Client: The target is the N-terminal domain of an ATP synthase delta/epsilon subunit from the Parcubacteria group, and the binder is a nanobody.

Target sequence: MKLGIYSLEKTLFEGDAEKIIARTPLGEITVLDKHLPLISTLNGPSVDVIDKKEERTIIRISSGFLEVRPESEAIILAEEK

Starting nanobody: QVQLVESGGGLVQAGGSLRLSCAASGRTISDYAMGWFRQAPGKEREFVAVVNYDGSLTDYAHSVKGRFTISRDNAKNTVYLQMNSLKPEDTAVYYCAVLNFRLGRPPYVYWGQGTQVTVSS

Structure prediction before any mutation:
């Protein structure tokens, strides 16, 4: 899936992701490719992005929003930690 | 580029209701997620509610879940916040925001000027 993670000031991540691991007030969630549409608030401490090579990128956040769109697009607005 | 005007704020007693409106002009908002945020005196701006582009999905801050309802009318280019069972701690300036995050485009948030909500005990 295509992922963008942004703050109000800058781009924190853009690229392809196999998995997105994030924390909601209700617990940790894992978003895979072709996930159903979703909007959710996020808590810190991070969003973890796992690519096709299973390489992990960790984006530190204090809070955020996740939107998953039908076209296998995911967008996170985050407050950077 | 886009102008957001909040209205519907005011003074209300605890347990009361208000409906906030956010009219957008200069640009159609039907492609964007929209949000409500608030800022009490001496505090940082905090998230209240968010709705996706077509209104089918919503989420809320825990402190307002079950009491507040965000909605939108894309034909009127307008976003709403229905606030029920208001508490003194809901006292704040309420801001509407366009959450313009599209892949391959510069990310930005547009803010309105805010509307004051005061809840008296």

Where does it sit?

Consultant: On a surface made mostly of strands. The nanobody's CDR2 and framework cover target P37 to T41 and F65, while CDR3 reaches target Y6, L8, I75 and L77, with charged R69 and E73 nearby. Numbering is sequential along each chain, without an antibody scheme. All structures and outcomes here are predictions, so experiments could disagree.

Client: The first candidate makes P107G and V109I in CDR3. The proline rests on target Y6, the valine on target L8.

Consultant: It comes out level with the start, which remains the current lead. G107 has no lasting contact, and I109 meets target L77. A loss and a gain may cancel.

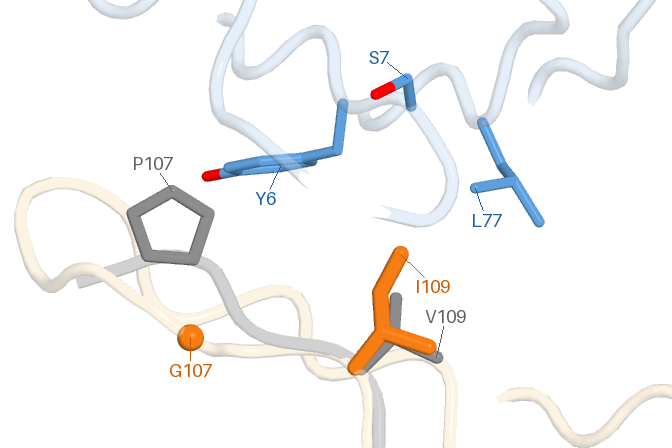
P107G and V109I near target Y6, S7 and L77, with the old binder laid onto the new pose, old side chains gray, new ones orange and target residues blue. In every panel, a dashed line is a polar contact in that particular model; the description keeps to bonds found in a majority of the models.

Client: What about V51L, N52Y and Y53R in CDR2? V51 grazes target I39, N52 brushes I39 and E67, and Y53 skims E67 and P70.

Consultant: The candidate is inferior by the score and has no reliable placement. Added bulk may crowd the loop, or arginine may repel target R69, but no single mutation can be blamed.

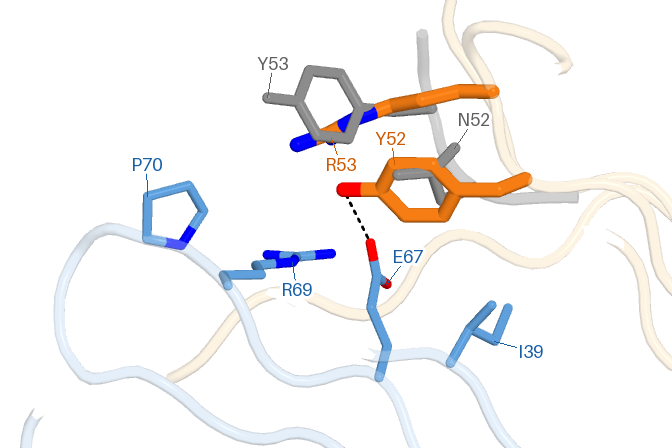
N52Y and Y53R with target I39, E67, R69 and P70.

Client: And L103F? That CDR3 leucine lies against target K2, L3 and E73.

Consultant: The score is essentially unchanged, so leucine stays. The ring keeps those neighbours and reaches target E14, while its backbone hydrogen-bonds to E73. There seems to be room for bulk without a reward for it.

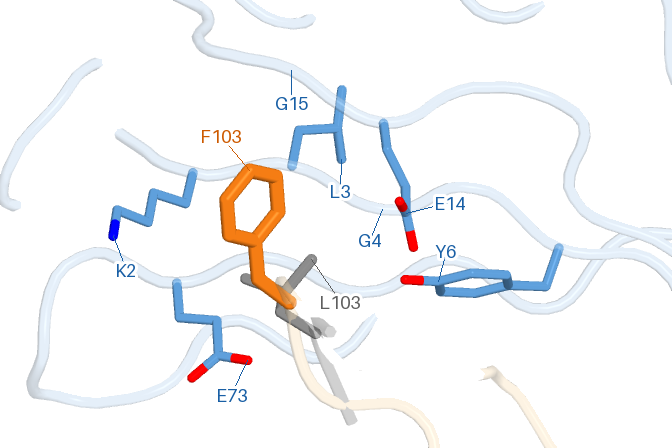
L103F with target K2, L3, Y6, E14 and E73.

Client: Next come D59G and L99R. In CDR2, D59 touches target S40 and hydrogen-bonds to T41, including its backbone. In CDR3, L99 grazes target L77.

Consultant: This comes out behind in the prediction, with its position uncertain. Glycine cannot make those side-chain bonds, and arginine brings charge toward a hydrophobic patch. Either could be responsible.

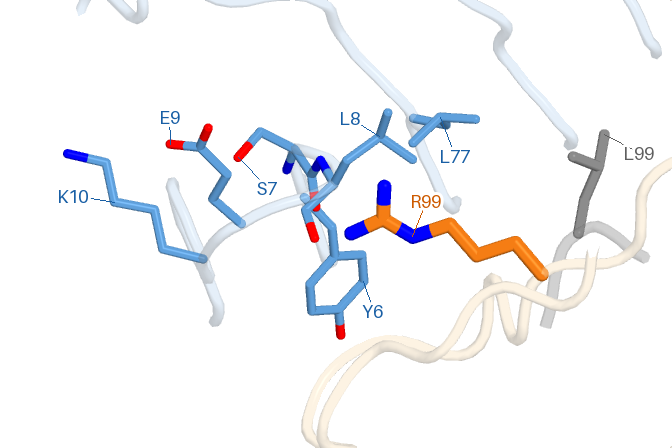
L99R near target Y6, L8 and L77, with the variant laid onto the earlier design's pose.

Client: How do D54S and L57V fare in CDR2? D54 has no persistent contact, while L57 covers target P37, L38 and I39.

Consultant: The modelled interface improves, making this the current lead. S54 stays clear of the target, and V57 keeps the same partners. Binder Y53 gains target R69, F101 gains F65 and P107 gains L77, though V109 loses L8. A shorter side chain or the removed charge may let the nanobody settle differently.

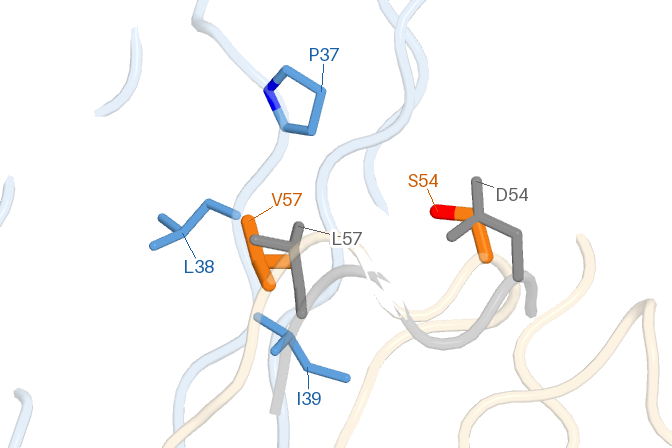
L57V and D54S with target P37, L38 and I39.

Client: Then F101K, where the CDR3 ring sits among target F65, I75 and L77?

Consultant: It is far inferior by the score, and no convincing complex emerges. This lone mutation suggests that the hydrophobic patch needs its ring, and that burying a lysine charge there is costly.

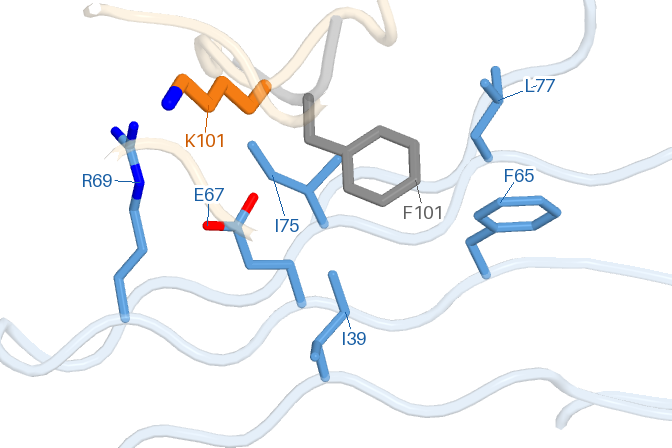
F101K with target F65, E67, I75 and L77.

Client: Consider V57I with G104A. V57 rests on target P37 to I39, and the backbone of G104, in CDR3, hydrogen-bonds to target Y6.

Consultant: The pair comes out behind in the prediction, without a dependable pose. Isoleucine may fit poorly, or alanine may alter the loop. The two effects cannot be separated.

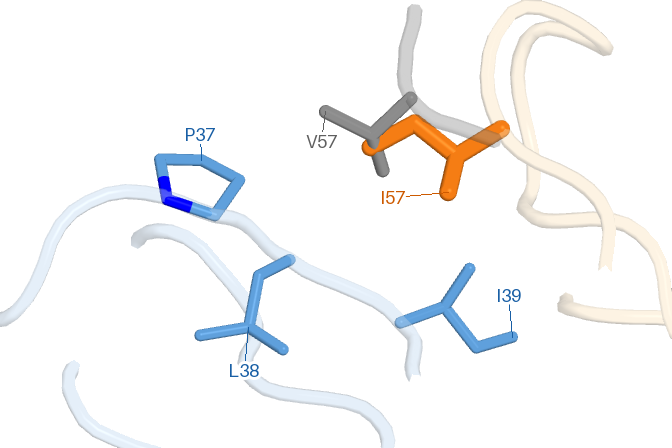
V57I with target P37, L38 and I39.

Client: What of V50T and Y53F in CDR2? V50 contacts target I39, and Y53 leans on target R69.

Consultant: The modelled interface deteriorates. T50 still meets I39, and F53 keeps R69 while adding P70, so the contacts do not explain it. Perhaps a hydroxyl is unwelcome beside I39, or is missed on the ring.

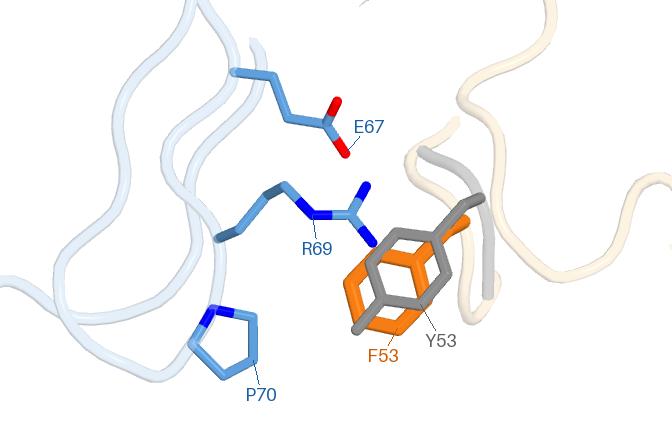
Y53F with target E67, R69 and P70.

Client: And Y53Q alone, replacing that tyrosine against target R69?

Consultant: It falls far behind in the prediction and cannot be placed reliably. A flat aromatic face suits arginine's guanidinium group, and flexible glutamine is probably a poor substitute.

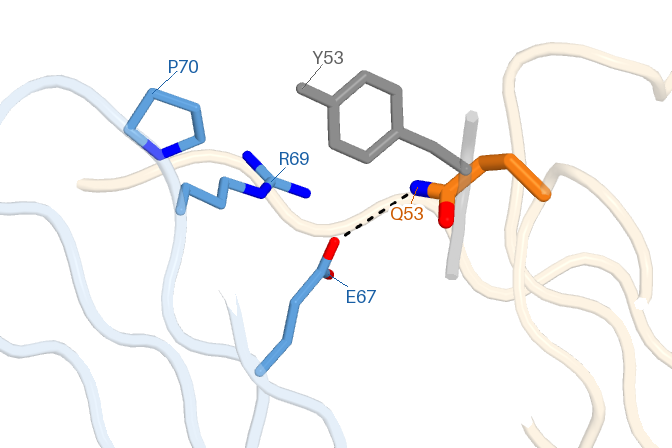
Y53Q with target E67, R69 and P70.

Client: What does V50L do to the valine beside target I39?

Consultant: It is superior by the score and becomes the current lead. L50 reaches target S40 and F65 as well as I39. Binder D59 also gains I39, while framework F47 loses F65. The longer nonpolar side chain likely fills space that valine leaves open.

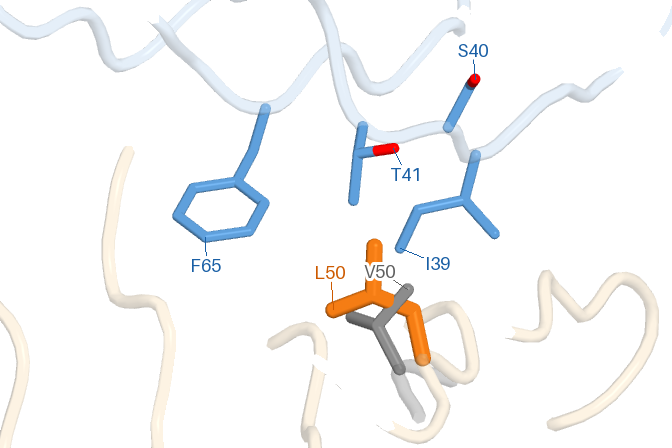
V50L with target I39, S40, T41 and F65.

Client: Now V51W, R102F and L103M. V51 skims target I39. In CDR3, R102 presses against the like-charged target R69, and L103 contacts K2, L3, E73 and I75.

Consultant: The candidate is far inferior by the score, with no trustworthy pose. Tryptophan may disrupt CDR2, outweighing any relief of charge repulsion, though either CDR3 mutation could also hurt.

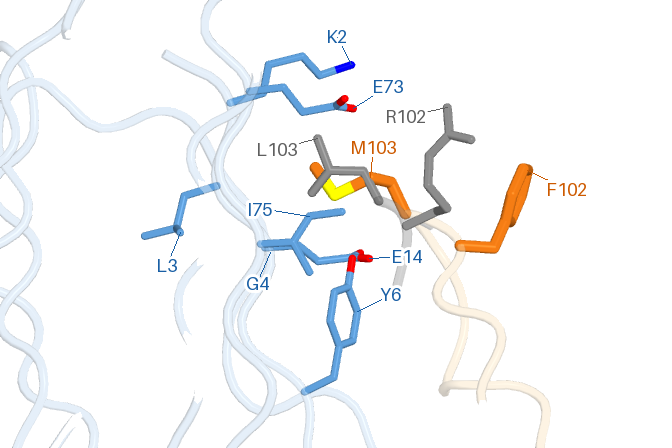
L103M and R102F with target K2, L3, Y6, E73 and I75.

Client: How about R102K and G104Y? R102 is up against target R69, and G104 has its backbone bond to target Y6.

Consultant: This comes out ahead in the prediction and is now the current lead. K102 leaves R69 and only brushes target Y6 and I75. Y104 keeps the backbone bond and adds target E14, while binder Y53 loses P70. Less repulsion, the added contact or both may help.

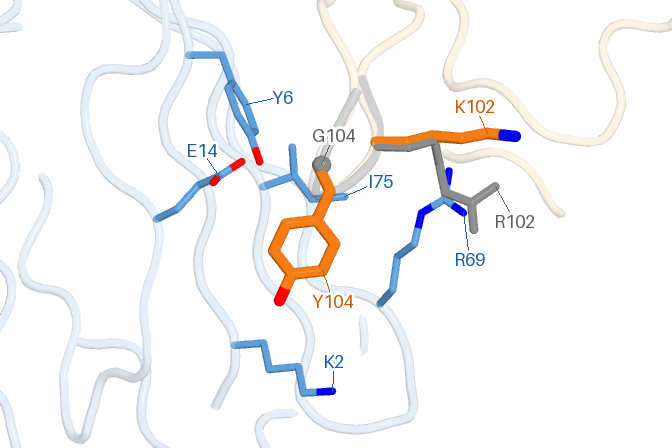
G104Y and R102K with target Y6, E14, R69 and I75.

Client: Next are N52V and V109D. N52 lies on target I39, and V109 lightly touches target L8 and L77.

Consultant: The modelled interface deteriorates sharply, and the placement becomes uncertain. Aspartate is a poor neighbour for leucines, and valine lacks an amide that might support CDR2. Either explanation is possible.

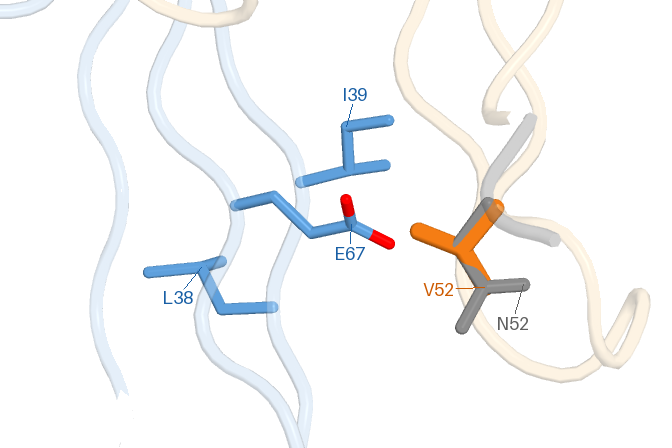
N52V near target L38, I39 and E67, with the variant laid onto the earlier design's pose.

Client: What happens with F101W and Y108W in CDR3? F101 contacts target F65, E67, I75 and L77, while Y108 grazes target L8.

Consultant: They come out far behind in the prediction. W101 keeps I75 and L77 but trades F65 and E67 for Y6. W108 spreads over target S7, L8 and L77. Despite some gains elsewhere, binder L50 loses S40, and L103 loses L3 and E73. The larger rings may push their neighbours out of place.

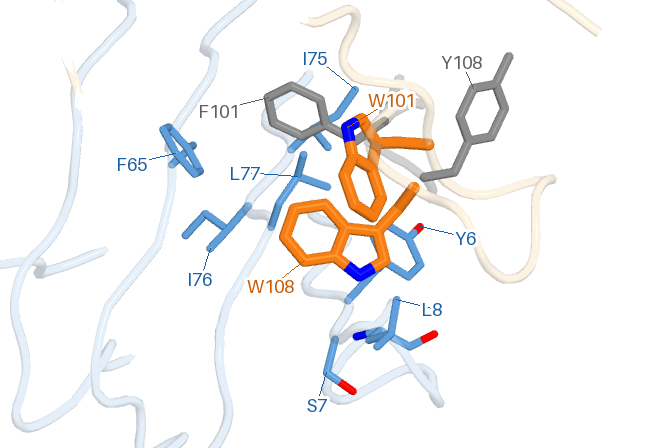
F101W and Y108W with target Y6, L8, F65, I75 and L77.

Client: And L99N with Y104F? L99 now touches target F65, while Y104 has the Y6 backbone bond and the E14 contact.

Consultant: That is far inferior by the score and yields no credible pose. Phenylalanine can still offer a backbone bond, so I suspect the polar amide beside F65, although the missing hydroxyl could contribute.

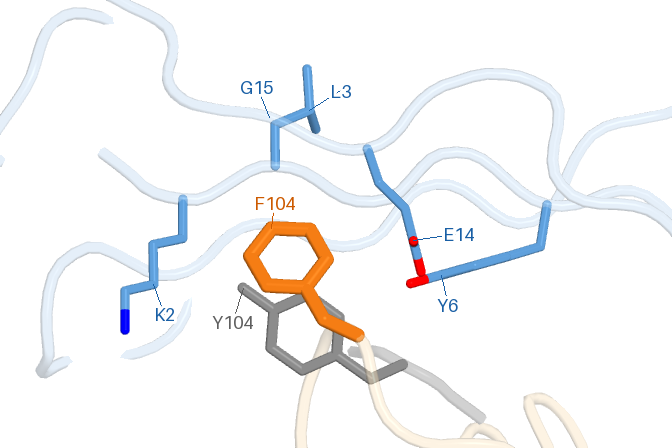
Y104F with target K2, Y6 and E14.

Client: Suppose the mutations are Y104N and Y108I, with the old tyrosines meeting target Y6 and E14, and skimming L8, respectively.

Consultant: The modelled interface deteriorates greatly. N104 makes backbone hydrogen bonds to Y6 and E14, but I108 has no stable contact. Binder P107 loses target L8, while Y53 regains P70. Y108 might support the loop more than its light contact suggests, but the pair leaves that open.

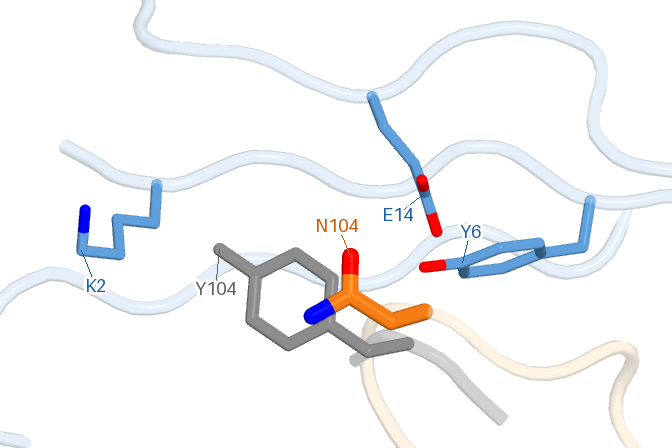
Y104N with target K2, Y6 and E14.

Client: What about P107A? The proline now spans target Y6, L8 and L77.

Consultant: It roughly ties in the prediction, so proline is kept. A107 touches only Y6, and binder Y53 picks up target P70. The contacts with those leucines appear dispensable here.

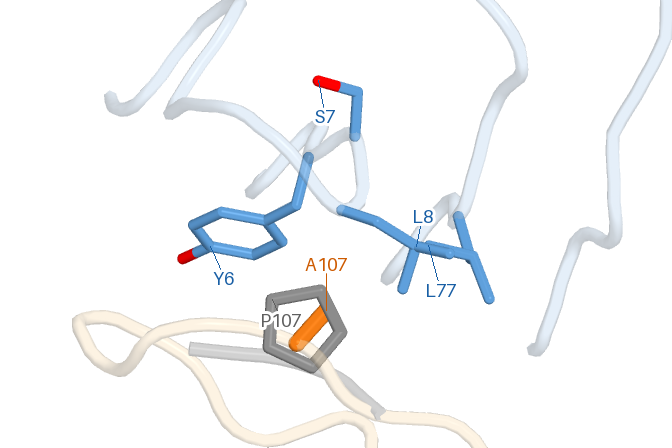
P107A with target Y6, L8 and L77.

Client: Take Y32S, K102N and Y104N together. Y32, in CDR1, has no regular contact. K102 brushes target Y6 and I75, and Y104 meets Y6 and E14.

Consultant: The modelled interface improves greatly, and this becomes the current lead. S32 stays off the target, N102 hydrogen-bonds to target R69, and N104 keeps the Y6 backbone bond. Binder N52 and Y53 gain target E67, while D31 loses a backbone bond to R69. A neutral partner for R69 is a plausible reason, but credit is shared. Y104N also appears in the candidate with Y108I, so its companions evidently matter.

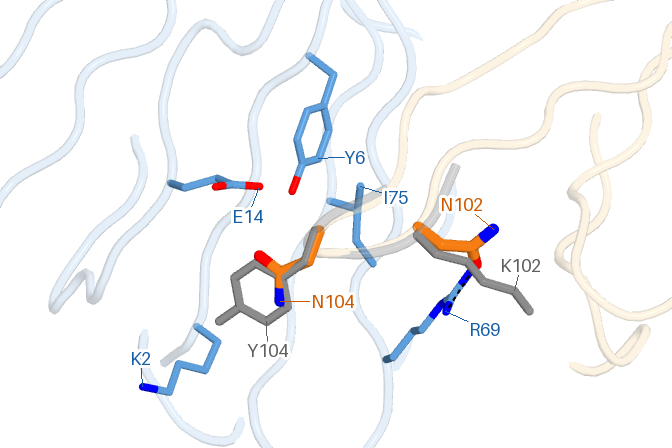
Y104N and K102N with target Y6, E14, R69 and I75.

Client: And N102D, changing the asparagine that bonds to target R69?

Consultant: It is far inferior by the score. Despite the opposite charges, D102 forms no salt bridge with R69 and merely grazes target I75. Binder D31 regains R69 and V109 contacts L8, but N52 and Y53 lose E67, and L103 loses L3. Perhaps the target's acidic E67 and E73 make a negative charge unwelcome.

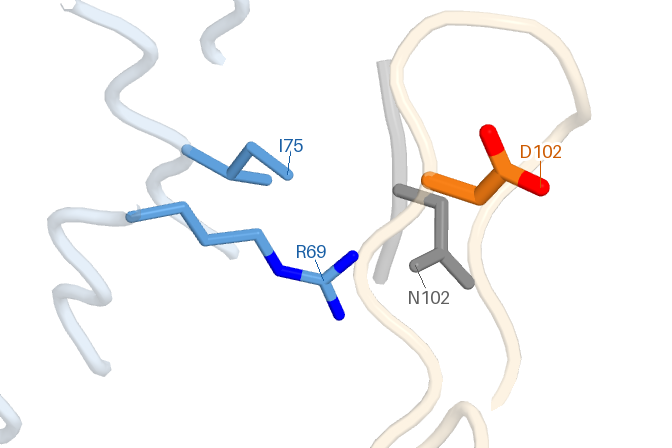
N102D with target R69 and I75.

Client: Which design is best overall?

Consultant: The one carrying Y32S, V50L, D54S, L57V, R102N and G104N relative to the start. It comes out far ahead in the prediction, with a confidently modelled interface.

Final nanobody: QVQLVESGGGLVQAGGSLRLSCAASGRTISDSAMGWFRQAPGKEREFVALVNYSGSVTDYAHSVKGRFTISRDNAKNTVYLQMNSLKPEDTAVYYCAVLNFNLNRPPYVYWGQGTQVTVSS

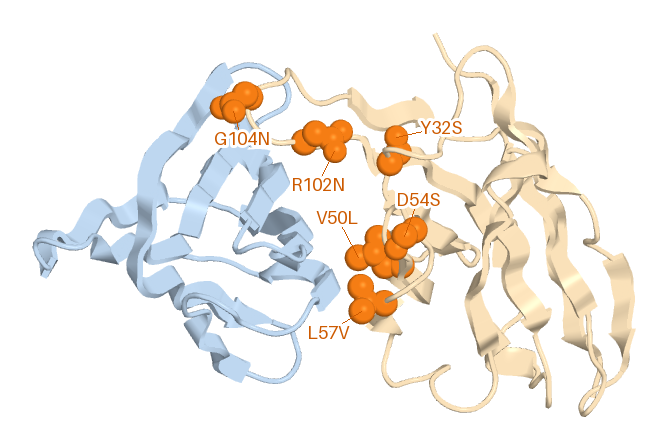
The whole final complex, with the target pale blue, the binder pale orange and side chains that differ from the start as orange spheres.

Client: So what does this target want from a binder?

Consultant: The predictions favor hydrophobic side chains of the right size over target I39, F65, I75 and L77: leucine at binder position 50 and phenylalanine at 101, supported by F37, V57 and L99. Around target R69, they favor tyrosine at 53 and a neutral asparagine at 102. The best design also retains hydrogen bonds from D59 to target T41 and from the backbone of 104 to target Y6. Positions 103 and 107 tolerate some variation.

They disfavor lysine at 101, glutamine at 53 and aspartate at 102, each seen alone. Combined mutations warn more tentatively against polar residues at 50, 99 and 109, and tryptophan at 51, 101 or 108. Extra contacts or a nearby opposite charge do not guarantee better predicted binding.